# Designing a minibinder against a bacterial DUF7822 protein

The target is a bacterial protein containing a DUF7822 domain, and the sequence used here may be just one domain of it. The binding site combines an exposed strand near its C-terminus, its N-terminal residues and a loop containing tryptophan and aspartates.

Target sequence: MANRTYLYTTPLDPQTDPPATGTRRLAGISEWSYAIPLVPRILVSVDPCTRQSIIWDDTPGLIAVTARCGPGIARLEKFLSRIDHPGIGTMAEDALRFLRAHTDPDDHFVLECGEIFAMDDEPFADQGSALVAGLADIDAEMEAALAGLAPTKPSFWRRLFTPSQESIEEPLRELGLGYWSDALYFELDGPR

The starting design was a 63-residue minibinder that laid its first strand alongside the target's strand, with its first helix next to the pair.

Starting sequence: MTRSERLRIINSYQDIMRDELGIRLIHVRDLSSGLTVTVEDDGEIIELHSLDEVRDFIRRKLA

Predicted starting complex, target first:
Amino acid sequence: MANRTYLYTTPLDPQTDPPATGTRRLAGISEWSYAIPLVPRILVSVDPCTRQSIIWDDTPGLIAVTARCGPGIARLEKFLSRIDHPGIGTMAEDALRFLRAHTDPDDHFVLECGEIFAMDDEPFADQGSALVAGLADIDAEMEAALAGLAPTKPSFWRRLFTPSQESIEEPLRELGLGYWSDALYFELDGPR
Amino acid sequence: MTRSERLRIINSYQDIMRDELGIRLIHVRDLSSGLTVTVEDDGEIIELHSLDEVRDFIRRKLA
């Protein structure tokens, strides 16, 4: 059983409580096991806000990160356009197509990492603060990721032992690419 | 039961359905009006309306 990062969208302003009789809807659009990959962090990196976790609203110090969808997707598009990697195929186009099909640019992303924070014995508040602080450095992380993807020439022996397509694609999947499916689409009420 | 506890249970069932049974979880609605878990099993769309129904469905498939 995996501990996951969850990415949701909402048409409601996550910083404003809904009316008492209204239902606040969160639609989950993707998840990642055992990590908070770079891609979801890029998506929430433009003018991020914080709030008490919506999923774990009874857990002191646990925050969710919120940001408008449009600016985050635009930043991701610029990042993806800079990837020069043999395994990329249609992964960048597929990611952008999926995100644009499942978001409105005026909606907000909600990033929930409580299950990941629970894997570490550091306090939730400290882990949440580190996550948010790291968003200010997202440009440096994007540059480091691009440098780590730089191709190397195959050796003579590697030409005889062609790596599998899955092996070539793994660094891209570790960034948070390669799987976008409406089978992970959850609909939840917001907090009351 | 909290929403967090329901999501953890549903995710554990998703792992079993995907890894052991080849059953695809399509959609989860966990609204104040009720829970609906929709799965696809060998082309058939099945709606399950409680955690007990999801558990019973999985147990029948594992038997």

All structures and changes in binding described here were predicted, not measured. Each candidate was made from the working design, the best one so far, and compared with it.

## The binder's strand and helix face

The first candidate carried R29K. Binder Arg29 had packed against target Glu187 and formed a salt bridge with it. Predicted binding was essentially unchanged, and the starting design stayed. Lysine kept the packing without the salt bridge, suggesting that this ion pair contributed little.

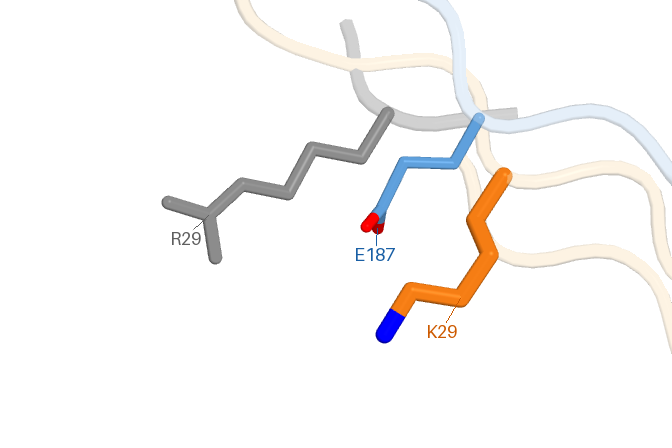
R29K beside target Glu187, with the old side chain gray, the new one orange and target residues blue. Each close-up shows one of several predicted models, with close polar atoms joined by dashes; the text counts only contacts that most of the models share.

Next came R8Y, D15Y and L31R together. Binder Arg8 had grazed target Trp56, and binder Leu31 had rested on target Leu188 and Asp189. Binder Asp15 had touched target Met1, hydrogen-bonded to the Ala2 backbone and paired with Arg4. The candidate ranked worse and was dropped. It could not be placed reliably on the target, so its contacts were unknown. Losing the Asp15 charge may have hurt, but any of the changes could have been responsible.

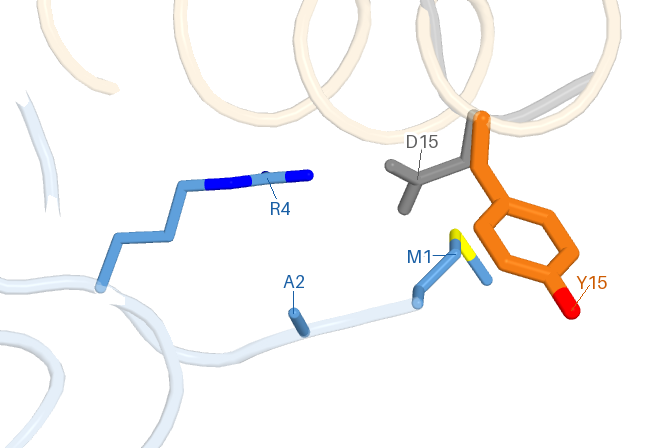
D15Y laid onto the earlier pose, near target Met1, Ala2 and Arg4.

N11L, S12E and D19E all lay in the helix. Binder Asn11 had only brushed target Tyr6 and Glu115, binder Ser12 had packed on target Met1, and binder Asp19 had lacked a steady partner. Computed binding went up, and this became the working design. Binder Leu11 packed on target Trp56, binder Glu12 still met target Met1, and binder Glu19 formed a salt bridge with target Arg4. Binder Ser4 also gained hydrogen bonds to target Asp57. Greasy contact with an aromatic ring and a longer reach toward a positive charge were both plausible benefits, though this candidate could not separate them.

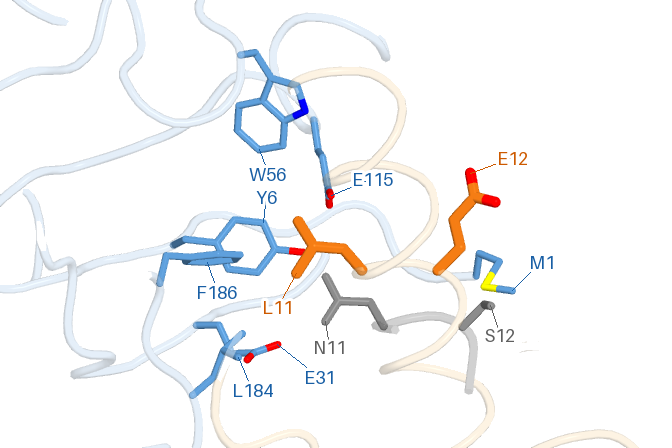
N11L and S12E near target Met1, Tyr6, Trp56 and Phe186.

E12L then replaced the new binder glutamate, which lay against target Met1. Predicted affinity was higher, and the change was carried forward. Binder Leu12 packed on the same methionine, while binder Leu11 gained contact with target Phe186. A hydrocarbon side chain probably suited the nonpolar methionine better than a carboxylate, which is costly to shield from water.

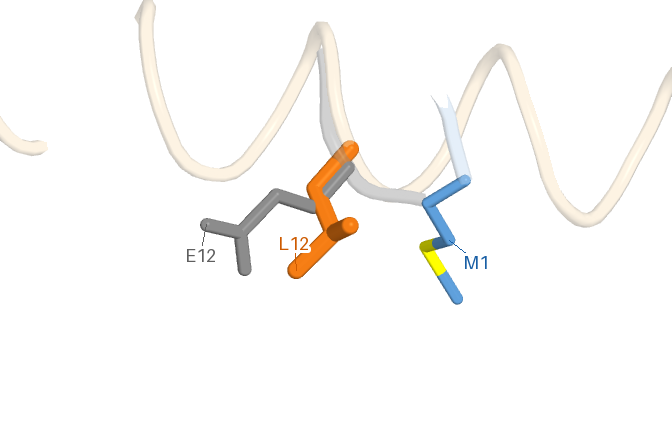
E12L beside target Met1.

## The helix and the target's Trp56 loop

One candidate combined R3W, H27F and D30K. Binder Arg3 had paired with target Asp57, packed on Leu188 and hydrogen-bonded to the Asp189 backbone. Binder His27 had lain on target Tyr185, and binder Asp30 had bonded to target Glu187 through the backbone. Predicted binding was reduced, so the changes were discarded. Binder Trp3 made hydrogen bonds with target Ile55 and Asp58, binder Phe27 packed on target Tyr185 and Glu187, and binder Lys30 took over the salt bridge to target Asp57. These contacts apparently did not make up for losses that included the original Arg3 interactions.

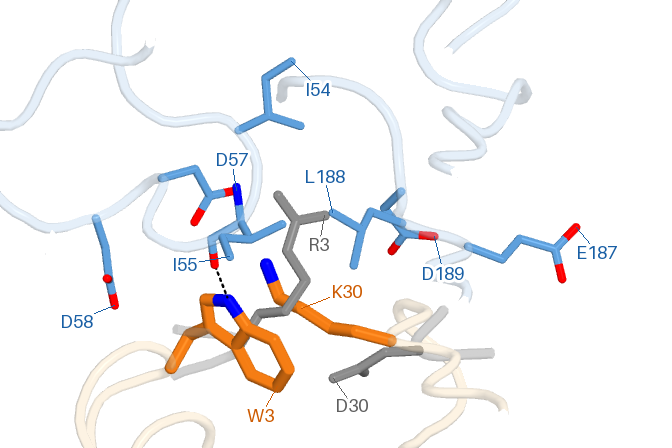
R3W and D30K near target Ile55, Asp57, Asp58 and Glu187 to Asp189.

R8H shortened binder Arg8, which by now packed on target Trp56. The candidate ranked far worse and was set aside. Histidine hardly reached the tryptophan, and binder Thr2 and Ser4 lost hydrogen bonds to the surrounding loop. Arginine's long, flat-ended side chain can lie against an aromatic ring, and it may thereby have steadied this end of the helix.

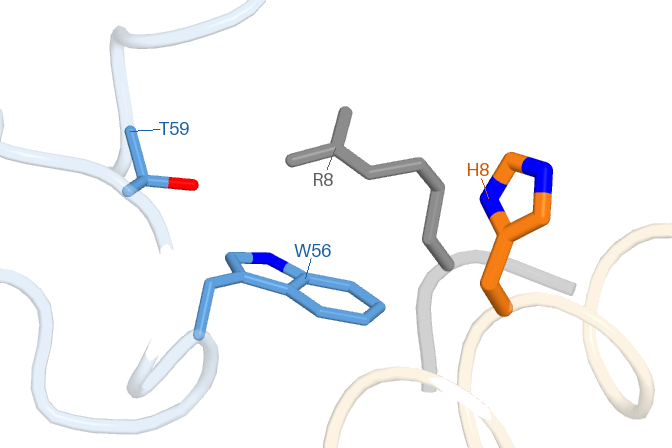
R8H near target Trp56 and Thr59.

R3Y, D15N and L25Q were tried together. Binder Arg3 had contacted target Asp57, Leu188 and Asp189. Binder Asp15 had paired with target Arg4 while sitting near the like-charged Glu31, and binder Leu25 had packed on target Leu184. Computed binding went down, and the working design stood. The binder shifted, with its Tyr3 lying among target residues including Pro18, Leu26 and Pro191. Binder Asn15 hydrogen-bonded to target Arg4 and Tyr6, while binder Gln25 had no steady partner. The lost salt bridges, lost Leu184 packing or altered pose could each have contributed.

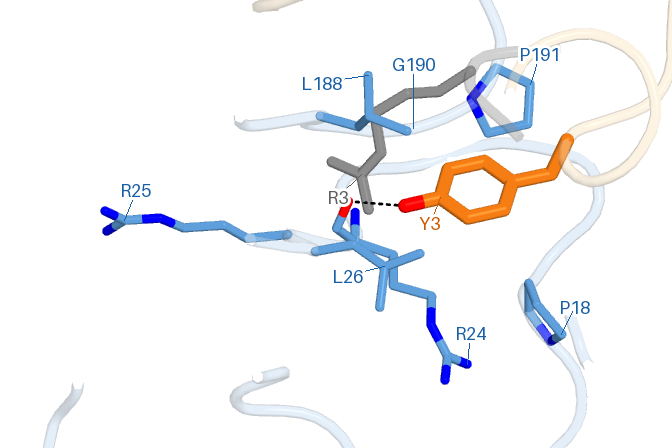
R3Y near target Pro18, Arg24, Leu26 and Pro191, with the old binder laid onto the new pose.

S4Y enlarged binder Ser4, which had nestled against target Trp56 and Asp58 and hydrogen-bonded to both Asp57 and Asp58. Predicted affinity was much lower, and serine was kept. Tyrosine retained only the Trp56 packing, and binder Thr2, Leu7 and Arg8 lost contacts too. The ring was probably too bulky for a spot where a small hydroxyl could sit close to the loop.

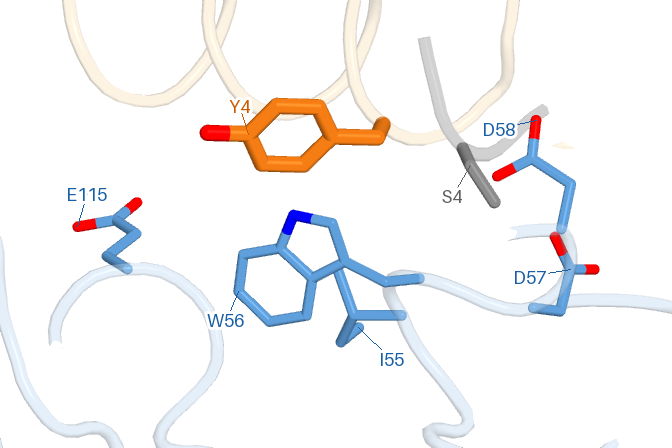
S4Y beside target Ile55, Trp56, Asp57 and Asp58.

With L11S, the change fell on binder Leu11, then packed against target Tyr6, Trp56 and Phe186. Computed binding dropped sharply, so leucine stayed. Serine merely brushed Tyr6, and binder Ser4 lost part of its hold on the loop. A small polar group likely left this aromatic patch unfilled.

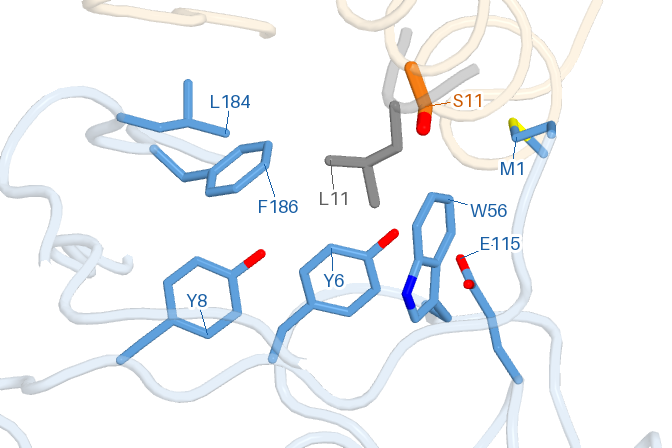
L11S among target Tyr6, Trp56 and Phe186.

## The paired strands and the neighboring helix

V28K altered the middle of the binder's strand, where Val28 had packed on target Phe186 and made backbone hydrogen bonds with Tyr185 and Glu187. This candidate ranked worse and was not kept. Lysine still touched Phe186 and reached the target's Ala183 backbone, but the strand-pairing bonds of binder residues 26 and 28 disappeared. Valine favors strand geometry, and the long, charged replacement seemed to disturb the pairing.

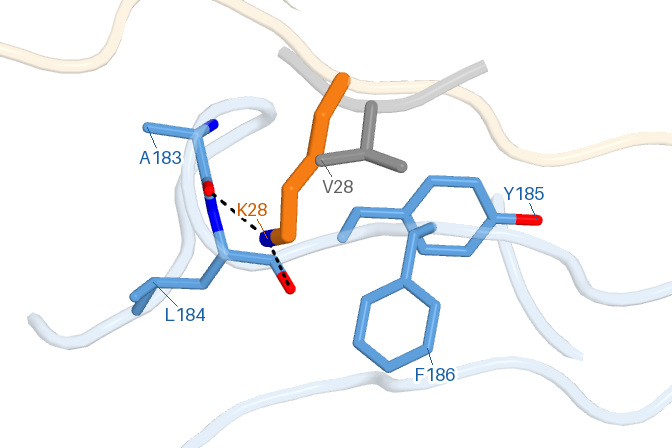
V28K along target Ala183 to Phe186, with the old binder laid onto the new pose.

Another candidate joined L11N, D30L and V39I. Binder Leu11 had occupied the target's aromatic patch, binder Asp30 had bonded to the target's Glu187 backbone, and binder Val39, in the second strand, had made no steady target contact. Predicted binding was greatly reduced, and none was retained. Binder Asn11 only skimmed target Tyr6, Trp56 and Glu115, while contacts at binder positions 30 and 39 were unchanged. Given the L11S result, lost packing at position 11 was a likely contributor, although it was not isolated here.

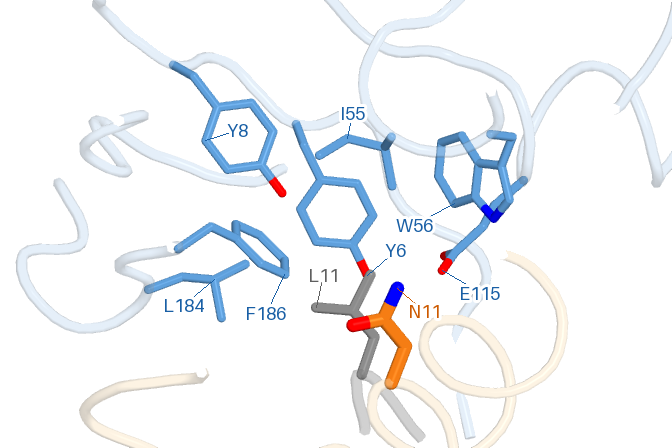
L11N near target Tyr6, Trp56, Glu115 and Phe186.

R29Y revisited binder Arg29 and its salt bridge with target Glu187. Predicted affinity was lower, leaving arginine in place. Tyrosine packed on target Tyr185 and Glu187 but formed no ion pair. Since lysine had lost the bridge without penalty, a flexible, positive side chain may have mattered more than the bridge itself.

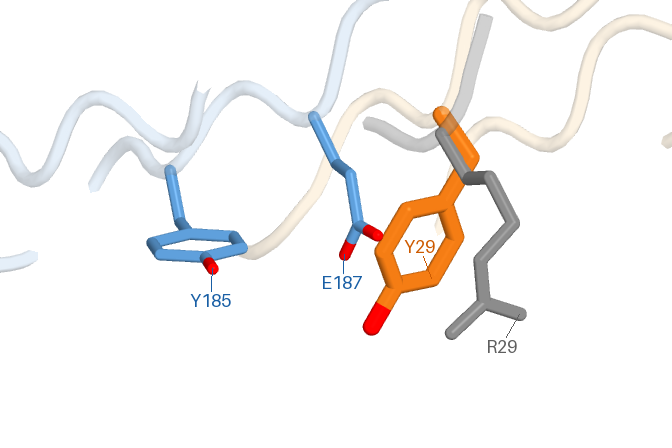
R29Y beside target Tyr185 and Glu187.

L12I, I26L and D30N were chemically modest changes. Binder Leu12 had packed on target Met1, while binder Ile26 and Asp30 had made backbone bonds to target Tyr185 and Glu187, respectively. The combination ranked much worse and was abandoned. Those backbone bonds survived, but binder Ile12 scarcely touched target Met1. Isoleucine generally favors strands and leucine helices, so both swaps may have been unhelpful, though their effects could not be separated from D30N.

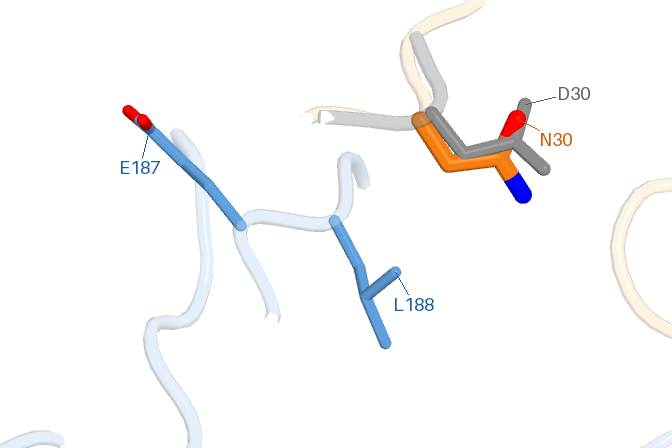
D30N near target Glu187 and Leu188.

D30S alone changed binder Asp30, whose only steady target contact was its backbone bond to Glu187. Computed binding fell, and aspartate remained. Serine made the same bond, so the contacts did not explain the loss.

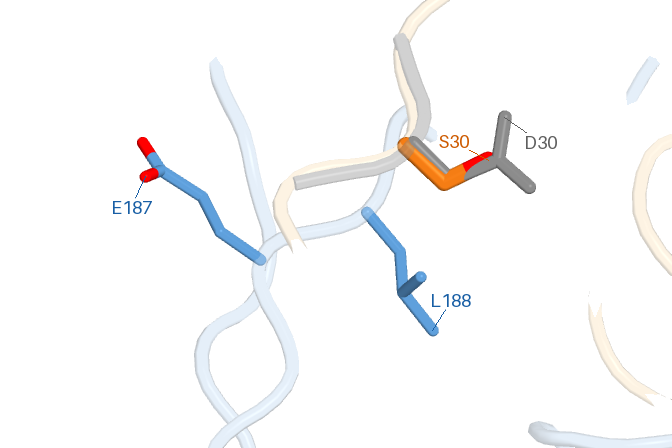
D30S near target Glu187 and Leu188.

L11I exchanged binder Leu11, lying against target Tyr6, Trp56 and Phe186, for its isomer. Predicted binding was reduced, and the working design was retained. Isoleucine packed on Trp56 alone. Its branch sits closer to the backbone, which probably kept it from spanning the patch: shape appeared to matter as well as hydrophobicity.

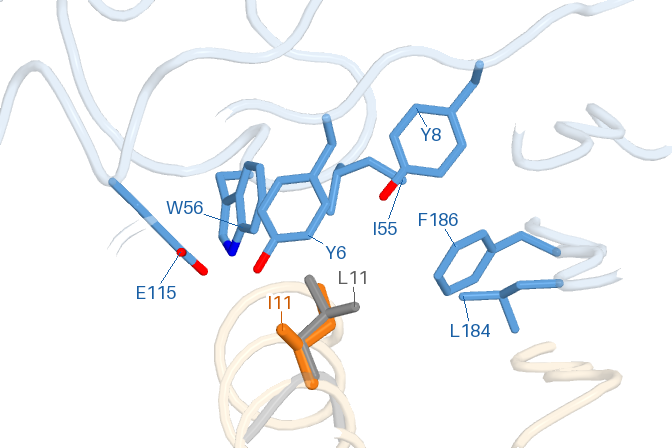
L11I among target Tyr6, Trp56 and Phe186.

## The ends of the binder's first strand

Q14D, L25M and L31Y came as a set. Binder Gln14 had grazed target Glu31 and Leu184, binder Leu25 had packed on target Leu184, and binder Leu31 had lain on target Leu188 and Asp189. The candidate ranked worse and went no further. Binder Met25 preserved its contact, and binder Tyr31 added target Thr23 and Glu187, but binder Asp14 placed a negative charge near target Glu31. That repulsion may have outweighed the extra packing.

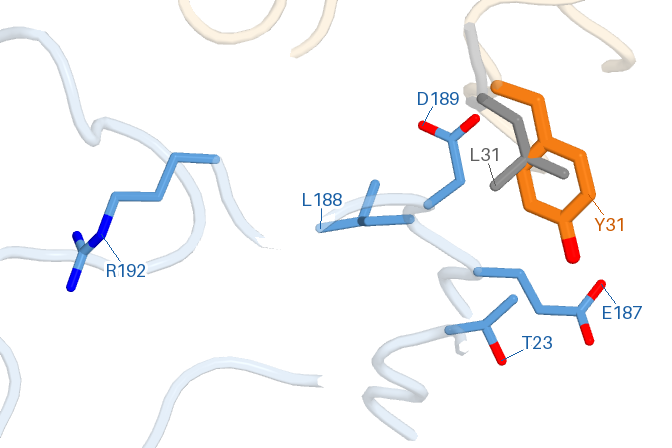
L31Y near target Thr23 and Glu187 to Asp189.

L25K put a charge in place of binder Leu25, which had packed on target Leu184. Predicted affinity was much higher, making this the new working design. Lysine formed a salt bridge with target Asp182 and a hydrogen bond to its backbone. Binder Gln14 now packed on target Leu184, and binder Arg18 reached target Ser181 and Ala183, although binder Ser4 lost some hydrogen bonds. A long, positive side chain probably anchored this end of the strand in a way that leucine, methionine and glutamine could not.

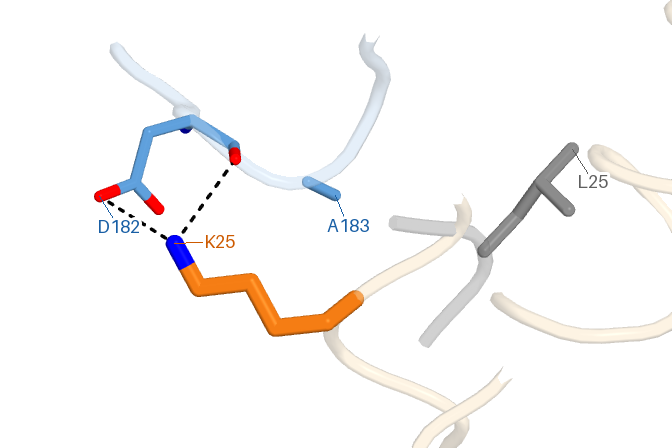
L25K near target Asp182 and Ala183, with the old binder laid onto the new pose.

D30K, this time alone, reversed the charge of binder Asp30, still backbone-bonded to target Glu187. Computed binding went down, and the change was rejected. Lysine added a backbone bond to target Asp189, while binder Ser32 lost a hydrogen bond to that residue. The exchange did not clearly account for the decline.

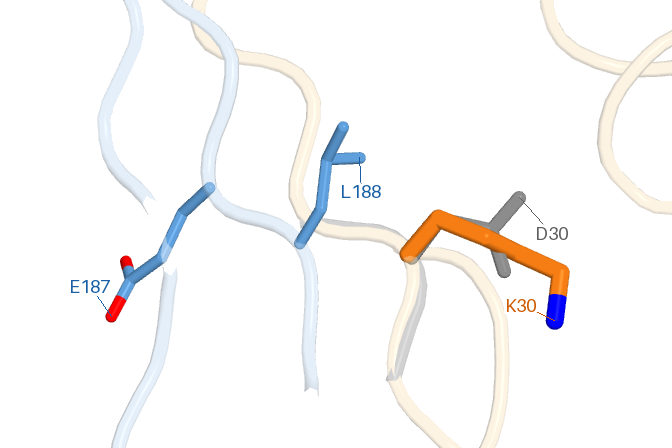
D30K near target Glu187 and Leu188.

## The whole interface

The best design was the L25K candidate, which differed from the start by N11L, S12L, D19E and L25K. It ranked far better than the starting design, and its interface was predicted with confidence.

Final sequence: MTRSERLRIILLYQDIMREELGIRKIHVRDLSSGLTVTVEDDGEIIELHSLDEVRDFIRRKLA

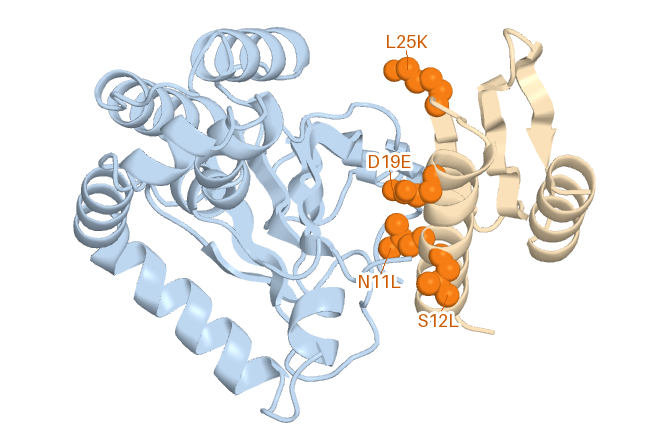
The final complex, with the target pale blue, the binder pale orange and side chains that differ from the start as orange spheres.

The predictions favored a binder strand paired with target Ala183 to Glu187, with binder Val28 against target Phe186 and binder Lys25 reaching target Asp182. Arginine or lysine served at binder position 29. Aspartate was preferred at position 30, for reasons the contacts did not reveal.

On the helix, they favored leucine at position 11 for the target's aromatic patch and at position 12 for target Met1. A small Ser4 and a long Arg8 on the binder suited the target's Trp56 loop. Binder Arg3 paired with target Asp57, and binder Asp15 and Glu19 with target Arg4, though none was tested alone.

The changes to avoid, by these predictions, were bulk at binder position 4, histidine at 8, a small polar residue or isoleucine at 11, lysine at 28 and tyrosine at 29. Additional contacts did not reliably improve predicted binding, especially when they displaced the strand pairing or the fit against the loop.